Designing a minibinder against ribosomal protein uL23

The site on large ribosomal subunit protein uL23, from a Candidatus Aenigmatarchaeota archaeon, poses a mixed chemical problem. Methionines and other nonpolar side chains lie among lysines and an arginine, so a binder has to cover greasy surface while accommodating the charges around it. The starting point is a 91-residue minibinder. All structures and outcomes here are computed predictions, not experimental measurements.

Target sequence: MDPFGTLRFVLMTEKAVQMIEAQNKLVFIVNRRSDKEEIKRAIEQAFQSSVKRVNTMIDESGRKKAFVKFREPGQAGEIAIRLGII

Starting binder sequence: SNLEGLSPREKLLKLMKMYIEIYVNVMNISPKSGEKAWKKIESIIKKSGGLSDDEAIDLAVDALKDFLKSKGYPDDEDFEDIKEFLRKKLQ

Computed backbone of the complex, before any changes:
Amino acid sequence: MDPFGTLRFVLMTEKAVQMIEAQNKLVFIVNRRSDKEEIKRAIEQAFQSSVKRVNTMIDESGRKKAFVKFREPGQAGEIAIRLGII
Amino acid sequence: SNLEGLSPREKLLKLMKMYIEIYVNVMNISPKSGEKAWKKIESIIKKSGGLSDDEAIDLAVDALKDFLKSKGYPDDEDFEDIKEFLRKKLQ
């Protein structure tokens, strides 16, 4: 599995960071061709995590966003620390 | 945010504004559209004085849900989680 073929980057805006804390979610920009199950597997493999659910949308700029809720409380925050976001 | 000393309705105003700002940013919604949605939610909360805290929360979050769904937000389960979080915070 190639996570770089699925996961492109994480949103790091101040408000995206607030979502990490408020909802235990990370927002990824992902490959447009990737489906929810592929994204879930890529994240679980990349971060050694358990994903509760993935939801996707295409924004106005044509980017595919994945809203990723983690099963373990605080896990989005732990991942954000490892990524240097916070 | 600093919630100490605030009434339940003041807490609800502050927290709902936080949610609008988060979603407007992460969904790349125009600030003008977000402000319009915020003013509607603000009005709902300010007119909720005769309701219980839970009823005010439900109305405010349902308005947020309607707005975000109209903009393509895909996760319906979020809104029950938000209601539960708010119920705890307003206590």

The binder meets the target with helix 1, helix 4 and the loop preceding helix 4. Each trial makes swaps in the working design, the best one so far, and is compared with it.

1. Predicted affinity following N25D and V26Y turns out lower. In helix 1, binder Asn25 hydrogen-bonds to target Thr13, and binder Val26 nestles against target Ala16, Val27 and Phe67. The variant has no reliable placement on the target. Tyrosine may be too bulky for the valine's niche, but this trial cannot separate the swaps. Both are dropped.

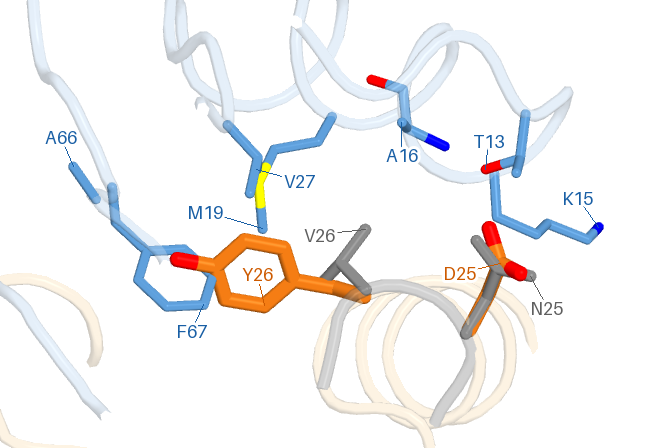
V26Y and N25D overlaid on the earlier pose near target Thr13, Ala16, Val27 and Phe67, with old side chains gray, new ones orange and target residues blue. Here and below, any dashes link polar atoms that lie close in one sampled model; the description keeps to bonds found in a majority of the models.

2. Together, Y19W and D78F seem to diminish modelled affinity. Binder Tyr19, in helix 1, rests on target Gln23, while binder Asp78, in helix 4, hydrogen-bonds to that glutamine and pairs with target Lys25 and Arg53. Phenylalanine can supply neither polar interaction, and tryptophan needs more room. The variant's pose is uncertain, and it is set aside.

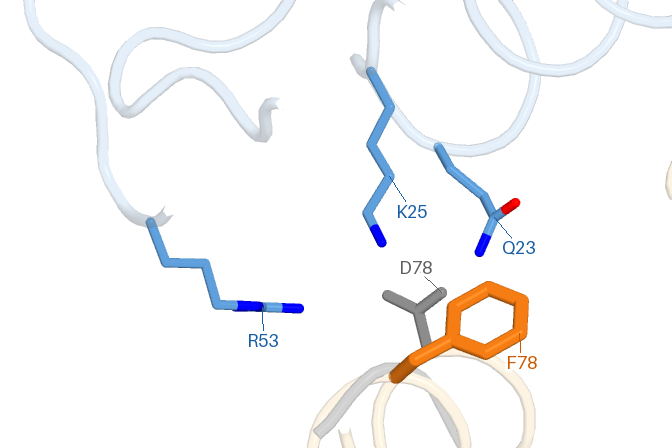
D78F overlaid on the earlier pose, with target Gln23, Lys25 and Arg53.

3. Carrying I20L and S33D, the binder improves on the working design in predicted binding. Neither position, in helices 1 and 2 respectively, keeps steady contact with the target before or after. Elsewhere, binder Tyr23 settles against target Gln23, binder Met27 reaches target Phe67, and binder Asp76 gains a salt bridge to target Arg53 as binder Asp75 loses its bridges. The benefit is presumably indirect. Both swaps are kept.

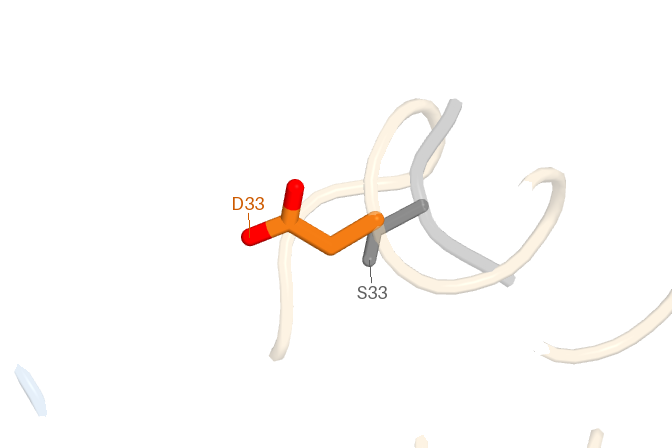
S33D, with no target residue near enough to draw.

4. Computed affinity following Y19Q and E21A turns out far lower. These helix 1 swaps remove the ring that binder Tyr19 lays against target Gln23 and the charge that binder Glu21 offers target Lys15. No dependable pose emerges, and either loss could be responsible. The working design stands.

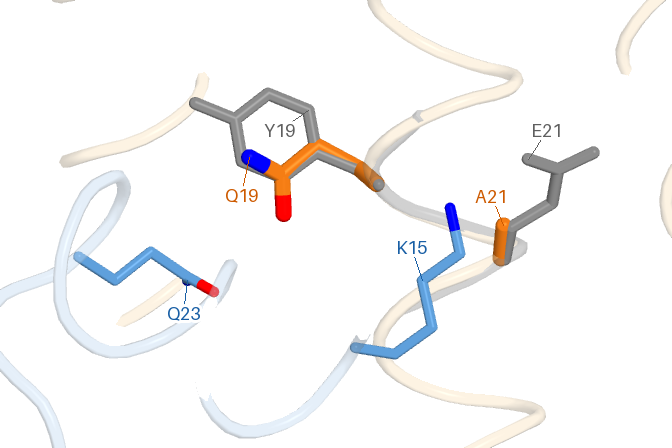
Y19Q and E21A overlaid on the earlier pose, with target Lys15 and Gln23.

5. I22V with E77A seems to diminish predicted affinity sharply. Binder Ile22 covers target Gln18 and Met19 from helix 1, and binder Glu77 lies along target Arg53 from helix 4, forming a salt bridge. Trimming both plausibly costs nonpolar contact and charge pairing at once, though the variant cannot be placed well enough to tell. Neither is retained.

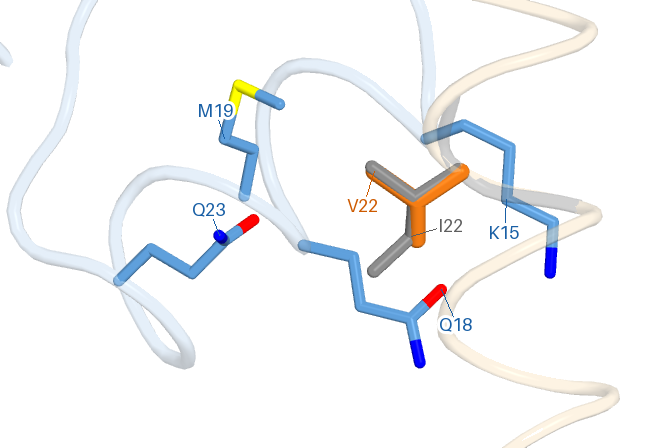
I22V overlaid on the earlier pose, with target Gln18 and Met19.

6. With D76N and E77D in helix 4, the binder is about level with the working design in predicted binding. Binder Asn76 keeps the aspartate's hydrogen bond to target Asn55 but loses its salt bridges to target Lys25 and Arg53. The shorter binder Asp77 only grazes that arginine, and binder Asp78 and Val26 also shed contacts. Neighbouring acids may compensate, since these losses cost so little. The working design stays.

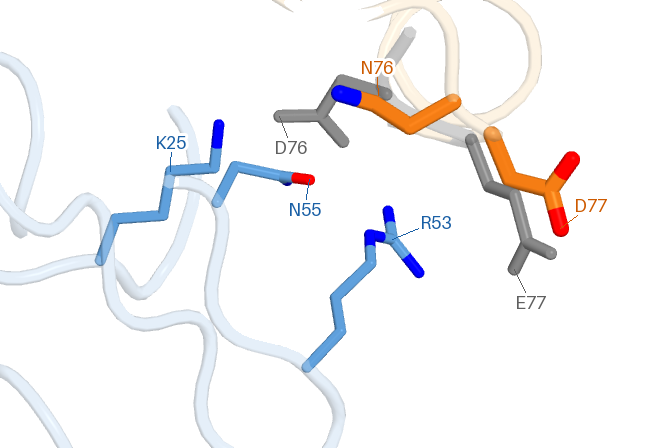
D76N and E77D, with target Lys25, Arg53 and Asn55.

7. Predicted affinity following N25D alone turns out far higher. Like the asparagine, binder Asp25 hydrogen-bonds to target Thr13 and lies against target Lys15. No contact is gained, and binder Asp78 even loses its links to target Gln23 and Lys69. The likely advantage is a negative charge beside the lysine with no change in shape. N25D is kept, and suspicion for trial 1 now falls on V26Y.

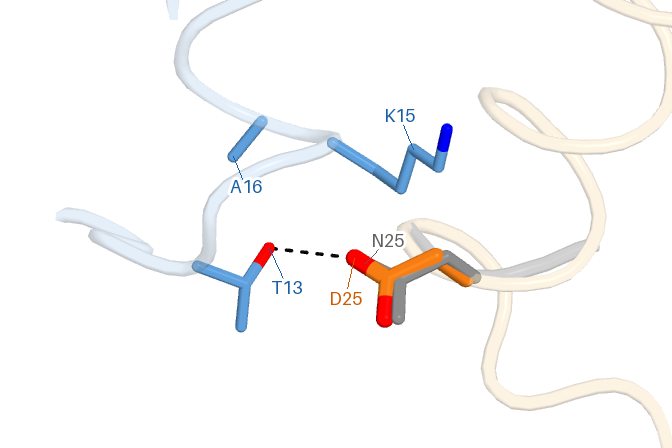
N25D, with target Thr13, Lys15 and Ala16.

8. M27F plus D78E seems to diminish computed affinity severely. Binder Met27, in helix 1, touches target Met57, and binder Asp78 bridges to target Lys25 and Arg53. The swaps preserve nonpolar character and charge respectively, yet the pose becomes unreliable. A rigid ring or a longer acid may simply not fit. Both are discarded.

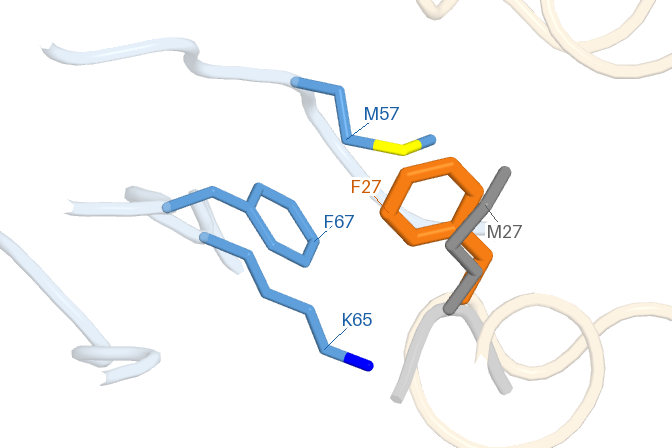
M27F, with target Met57, Lys65 and Phe67.

9. Carrying Y73R and P74E in its loop, the binder is greatly impaired in predicted binding. Binder Tyr73 hydrogen-bonds to target Lys25 and leans on target Phe67, whereas Arg73 puts a positive charge close to that lysine. Binder Glu74 trades the proline's contact with target Asn55 for a salt bridge to target Lys36. Repulsion and a looser loop probably outweigh the new bridge, and the pair is dropped.

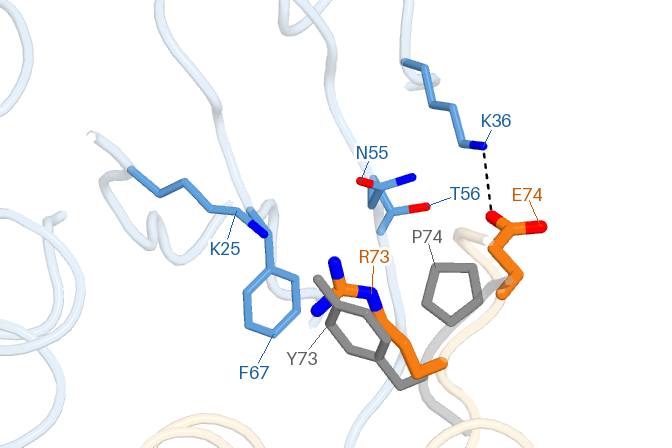
Y73R and P74E, with target Lys25, Lys36, Asn55 and Phe67.

10. Modelled affinity following I22Q and Y23L turns out much lower. Binder Gln22 keeps the isoleucine's contacts and adds hydrogen bonds to target Gln18 and Gln23. Binder Leu23, however, scarcely reaches target Met19 and lacks the tyrosine's hydrogen bond to target Gln23. Binder Pro74 gains contacts, while binder Asp78 loses target Arg53. The new bonds appear a poor exchange for nonpolar cover over the target methionine, and neither swap is kept.

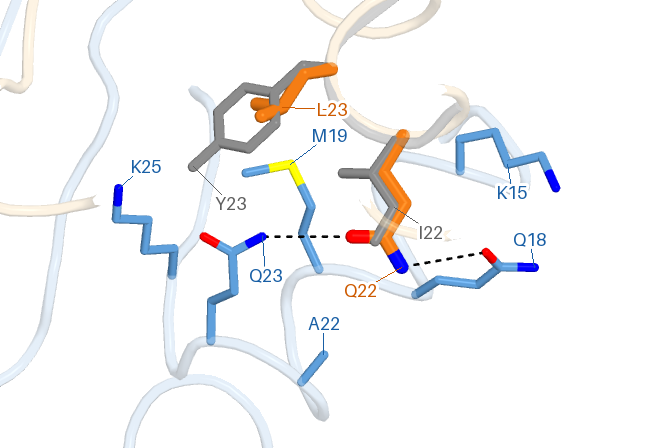
I22Q and Y23L, with target Gln18, Met19 and Gln23.

11. I22E with D25E seems to diminish predicted affinity steeply, and the variant has no trustworthy pose. The first swap puts a charge where binder Ile22 covers target Met19. The second lengthens the acid that hydrogen-bonds to target Thr13, perhaps overshooting it. Either could do the damage, so the working design is unchanged.

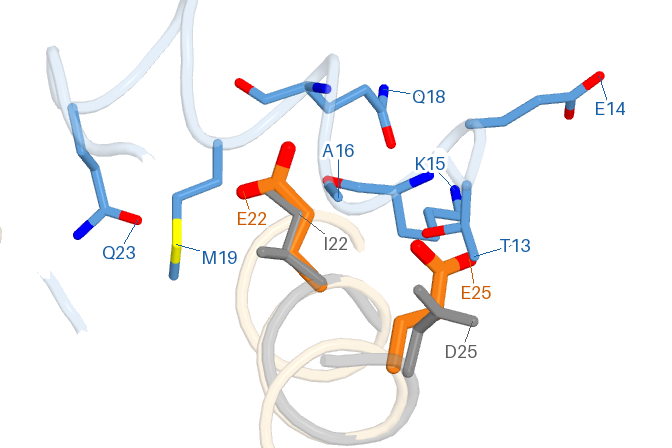
I22E and D25E overlaid on the earlier pose, with target Thr13, Lys15, Gln18 and Met19.

12. Given E21Y and D81E, the binder surpasses the working design in computed binding. Binder Tyr21 gives up the glutamate's salt bridge and just brushes target Lys15. In helix 4, binder Glu81 retains the aspartate's bridges to target Arg53 and Lys69 and also reaches target Lys52. That reach may explain the gain, though neither swap is tested alone. Both go forward, and the dispensable bridge hints that Y19Q was the trouble in trial 4.

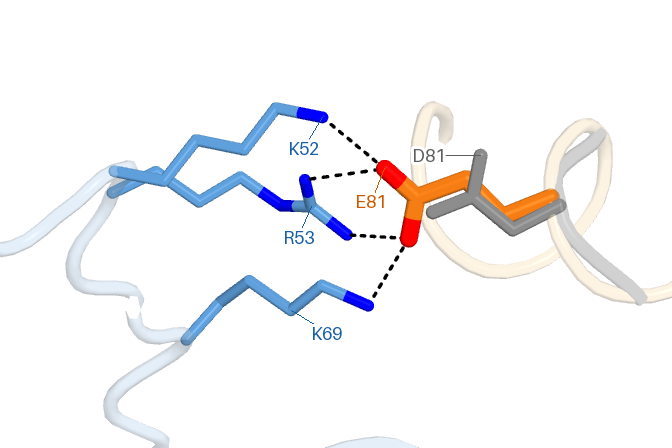
D81E, with target Lys52, Arg53 and Lys69.

13. Predicted affinity following V26M turns out far lower. Binder Val26 now sits among target Leu11, Ala16, Met19, Val27 and Phe67, with its backbone hydrogen-bonded to target Lys65. Methionine keeps all of this and adds target Lys15, while binder Tyr23 gains target Lys25 and Phe67. The contacts do not explain the decline, though a long, flexible chain may suit this niche less well than a compact one. Valine stays.

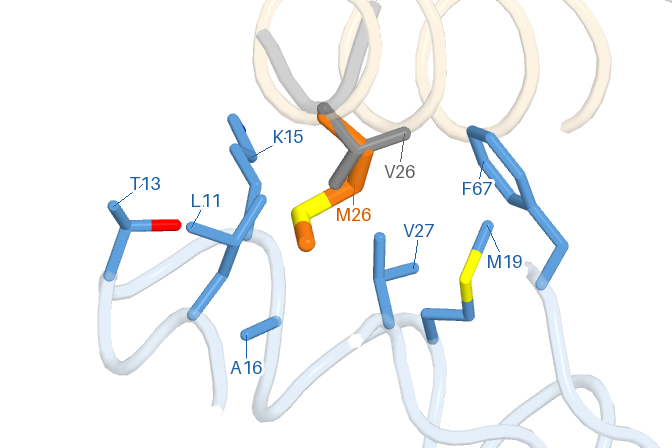
V26M, with target Leu11, Lys15, Ala16, Met19, Val27 and Phe67.

14. V26E seems to diminish modelled affinity drastically, leaving the binder's position unresolved. It sends a carboxylate into the nonpolar niche that binder Val26 fills, where shedding water would be costly. Taken with the methionine and tyrosine variants, this suggests a need for something both small and hydrophobic. The swap is dropped.

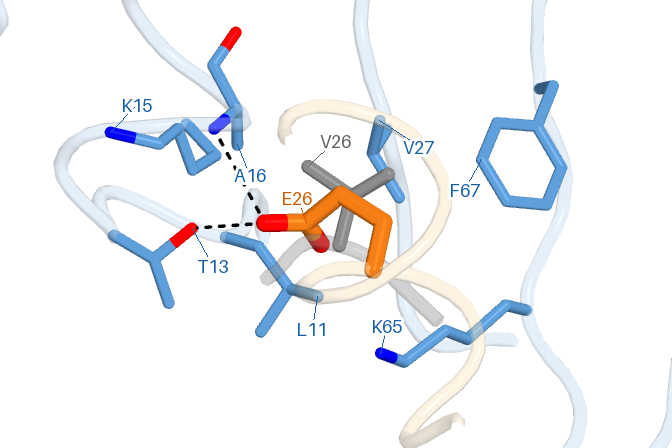
V26E, with target Leu11, Ala16, Val27 and Phe67.

15. Carrying Y21F and Y73R, the binder falls far behind the working design in predicted binding, with no settled pose. Binder Tyr21 hardly meets target Lys15, so losing its hydroxyl looks minor. Binder Tyr73 engages target Lys25 and Phe67, and arginine there again accompanies a large decline. That makes Y73R the likelier cause, although it is never isolated. Neither is adopted.

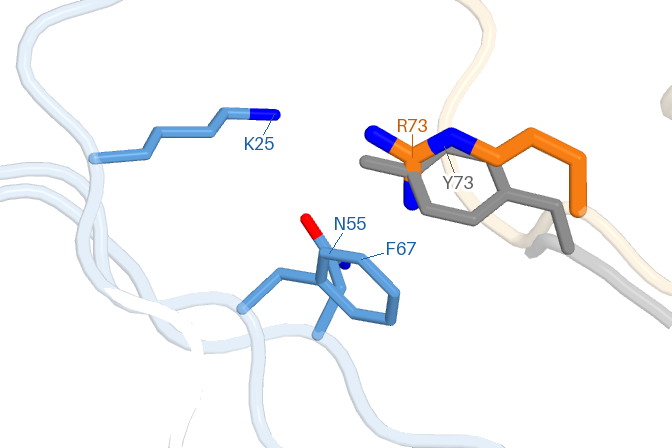
Y73R, with target Lys25, Asn55 and Phe67.

16. Computed affinity following M18P and D25E turns out much lower. Binder Met18 only skims target Gln18 and Ala22, but proline there could distort helix 1, which carries much of the interface. Glutamate again replaces binder Asp25 beside target Thr13 and Lys15. The pose is too uncertain to apportion blame, and both swaps are abandoned.

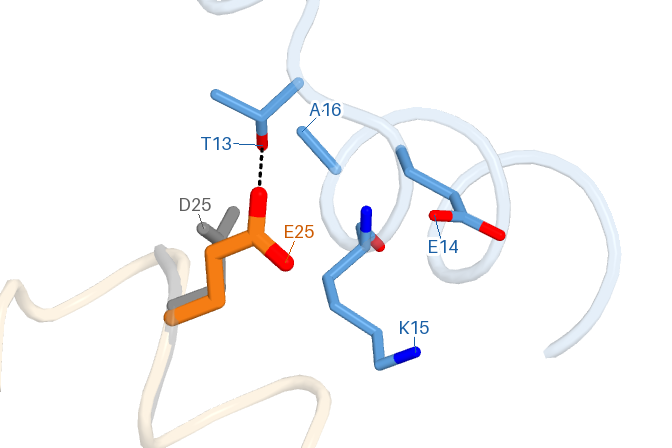
D25E, with target Thr13, Glu14, Lys15 and Ala16.

17. D25I with M27Y seems to diminish predicted affinity heavily. Isoleucine has neither the charge of binder Asp25 nor its ability to hydrogen-bond to target Thr13. Tyrosine puts a stiff ring where binder Met27 fits against target Met57 and Phe67. Both are plausible liabilities, but no credible pose distinguishes them. The working design remains.

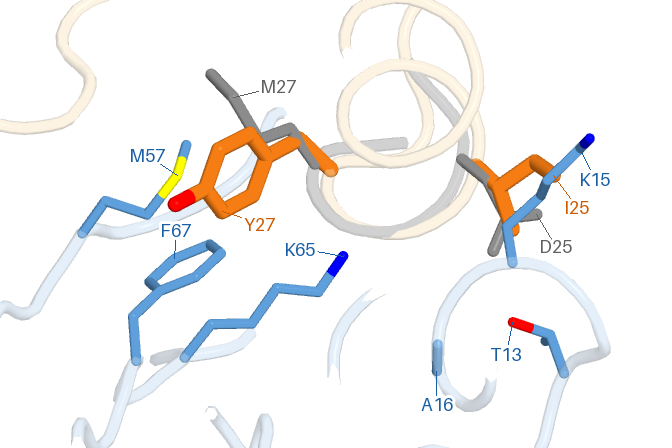
M27Y and D25I overlaid on the earlier pose, with target Thr13, Lys15, Met57 and Phe67.

18. With G72A, the binder is improved over the working design in predicted binding. Glycine and alanine at this loop position both make only glancing contact with target Met57. Binder Tyr23 and Met27 actually lose their close fit against target Gln23 and Phe67 respectively, so contacts do not account for the gain. Alanine may steady the loop that presents binder Tyr73 and Pro74. It is kept.

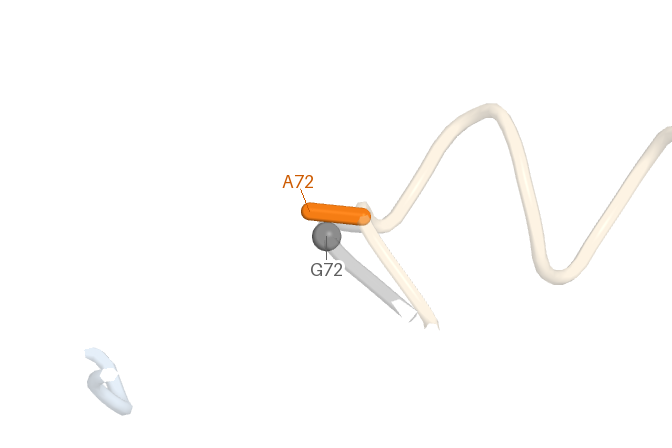
G72A, with no target residue within drawing range.

19. Modelled affinity following D75W turns out far lower. In the working design, binder Asp75 once more bridges from the loop to target Lys25 and Arg53, and it hydrogen-bonds to target Asn55. Tryptophan removes the charge and brings a large ring into this polar cluster, probably explaining why the variant finds no convincing pose. Aspartate stays.

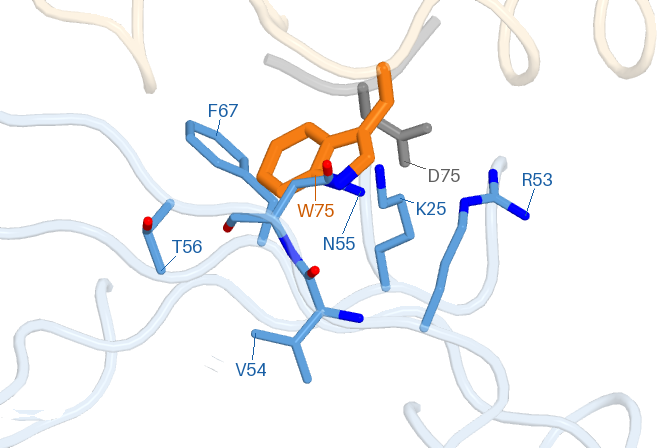
D75W overlaid on the earlier pose, with target Lys25, Arg53 and Asn55.

The best design overall comes from trial 18 and carries I20L, E21Y, N25D, S33D, G72A and D81E. Its predicted binding is far better than that of the start, and its interface is modelled with confidence.

Final binder sequence: SNLEGLSPREKLLKLMKMYLYIYVDVMNISPKDGEKAWKKIESIIKKSGGLSDDEAIDLAVDALKDFLKSKAYPDDEDFEEIKEFLRKKLQ

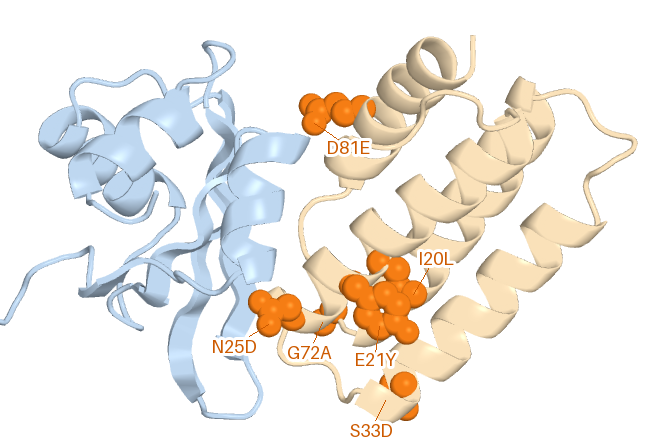
The final complex, with the target pale blue, the binder pale orange and side chains that differ from the start as orange spheres.

The predictions favor a closely fitted nonpolar face on helix 1. Compact Val26 fills the niche around target Ala16, Val27 and Phe67, and flexible Met27 meets target Met57. Binder Ile22 and Tyr23 cover target Met19, while binder Tyr19 and Tyr23 engage target Gln23. At the edge of this face, binder position 25 does best with aspartate, a short acid beside target Thr13 and Lys15.

In the loop, they favor Ala72 followed by Tyr73 and Pro74, whose rings lie against target Phe67. Beyond these, binder Asp75, Glu77, Asp78 and Glu81 supply acids for target Lys25, Lys52, Arg53 and Lys69. The clearest things to avoid are a longer or charged side chain at binder position 26 and a bulky aromatic at 75. Paired swaps also argue, less firmly, against positive charge at 73, rings at 27, proline within helix 1 and departures from the native fit of binder positions 19, 22, 23 and 78. Extra contacts alone are a poor guide here, and the predictions lean toward side chains of the right size and charge.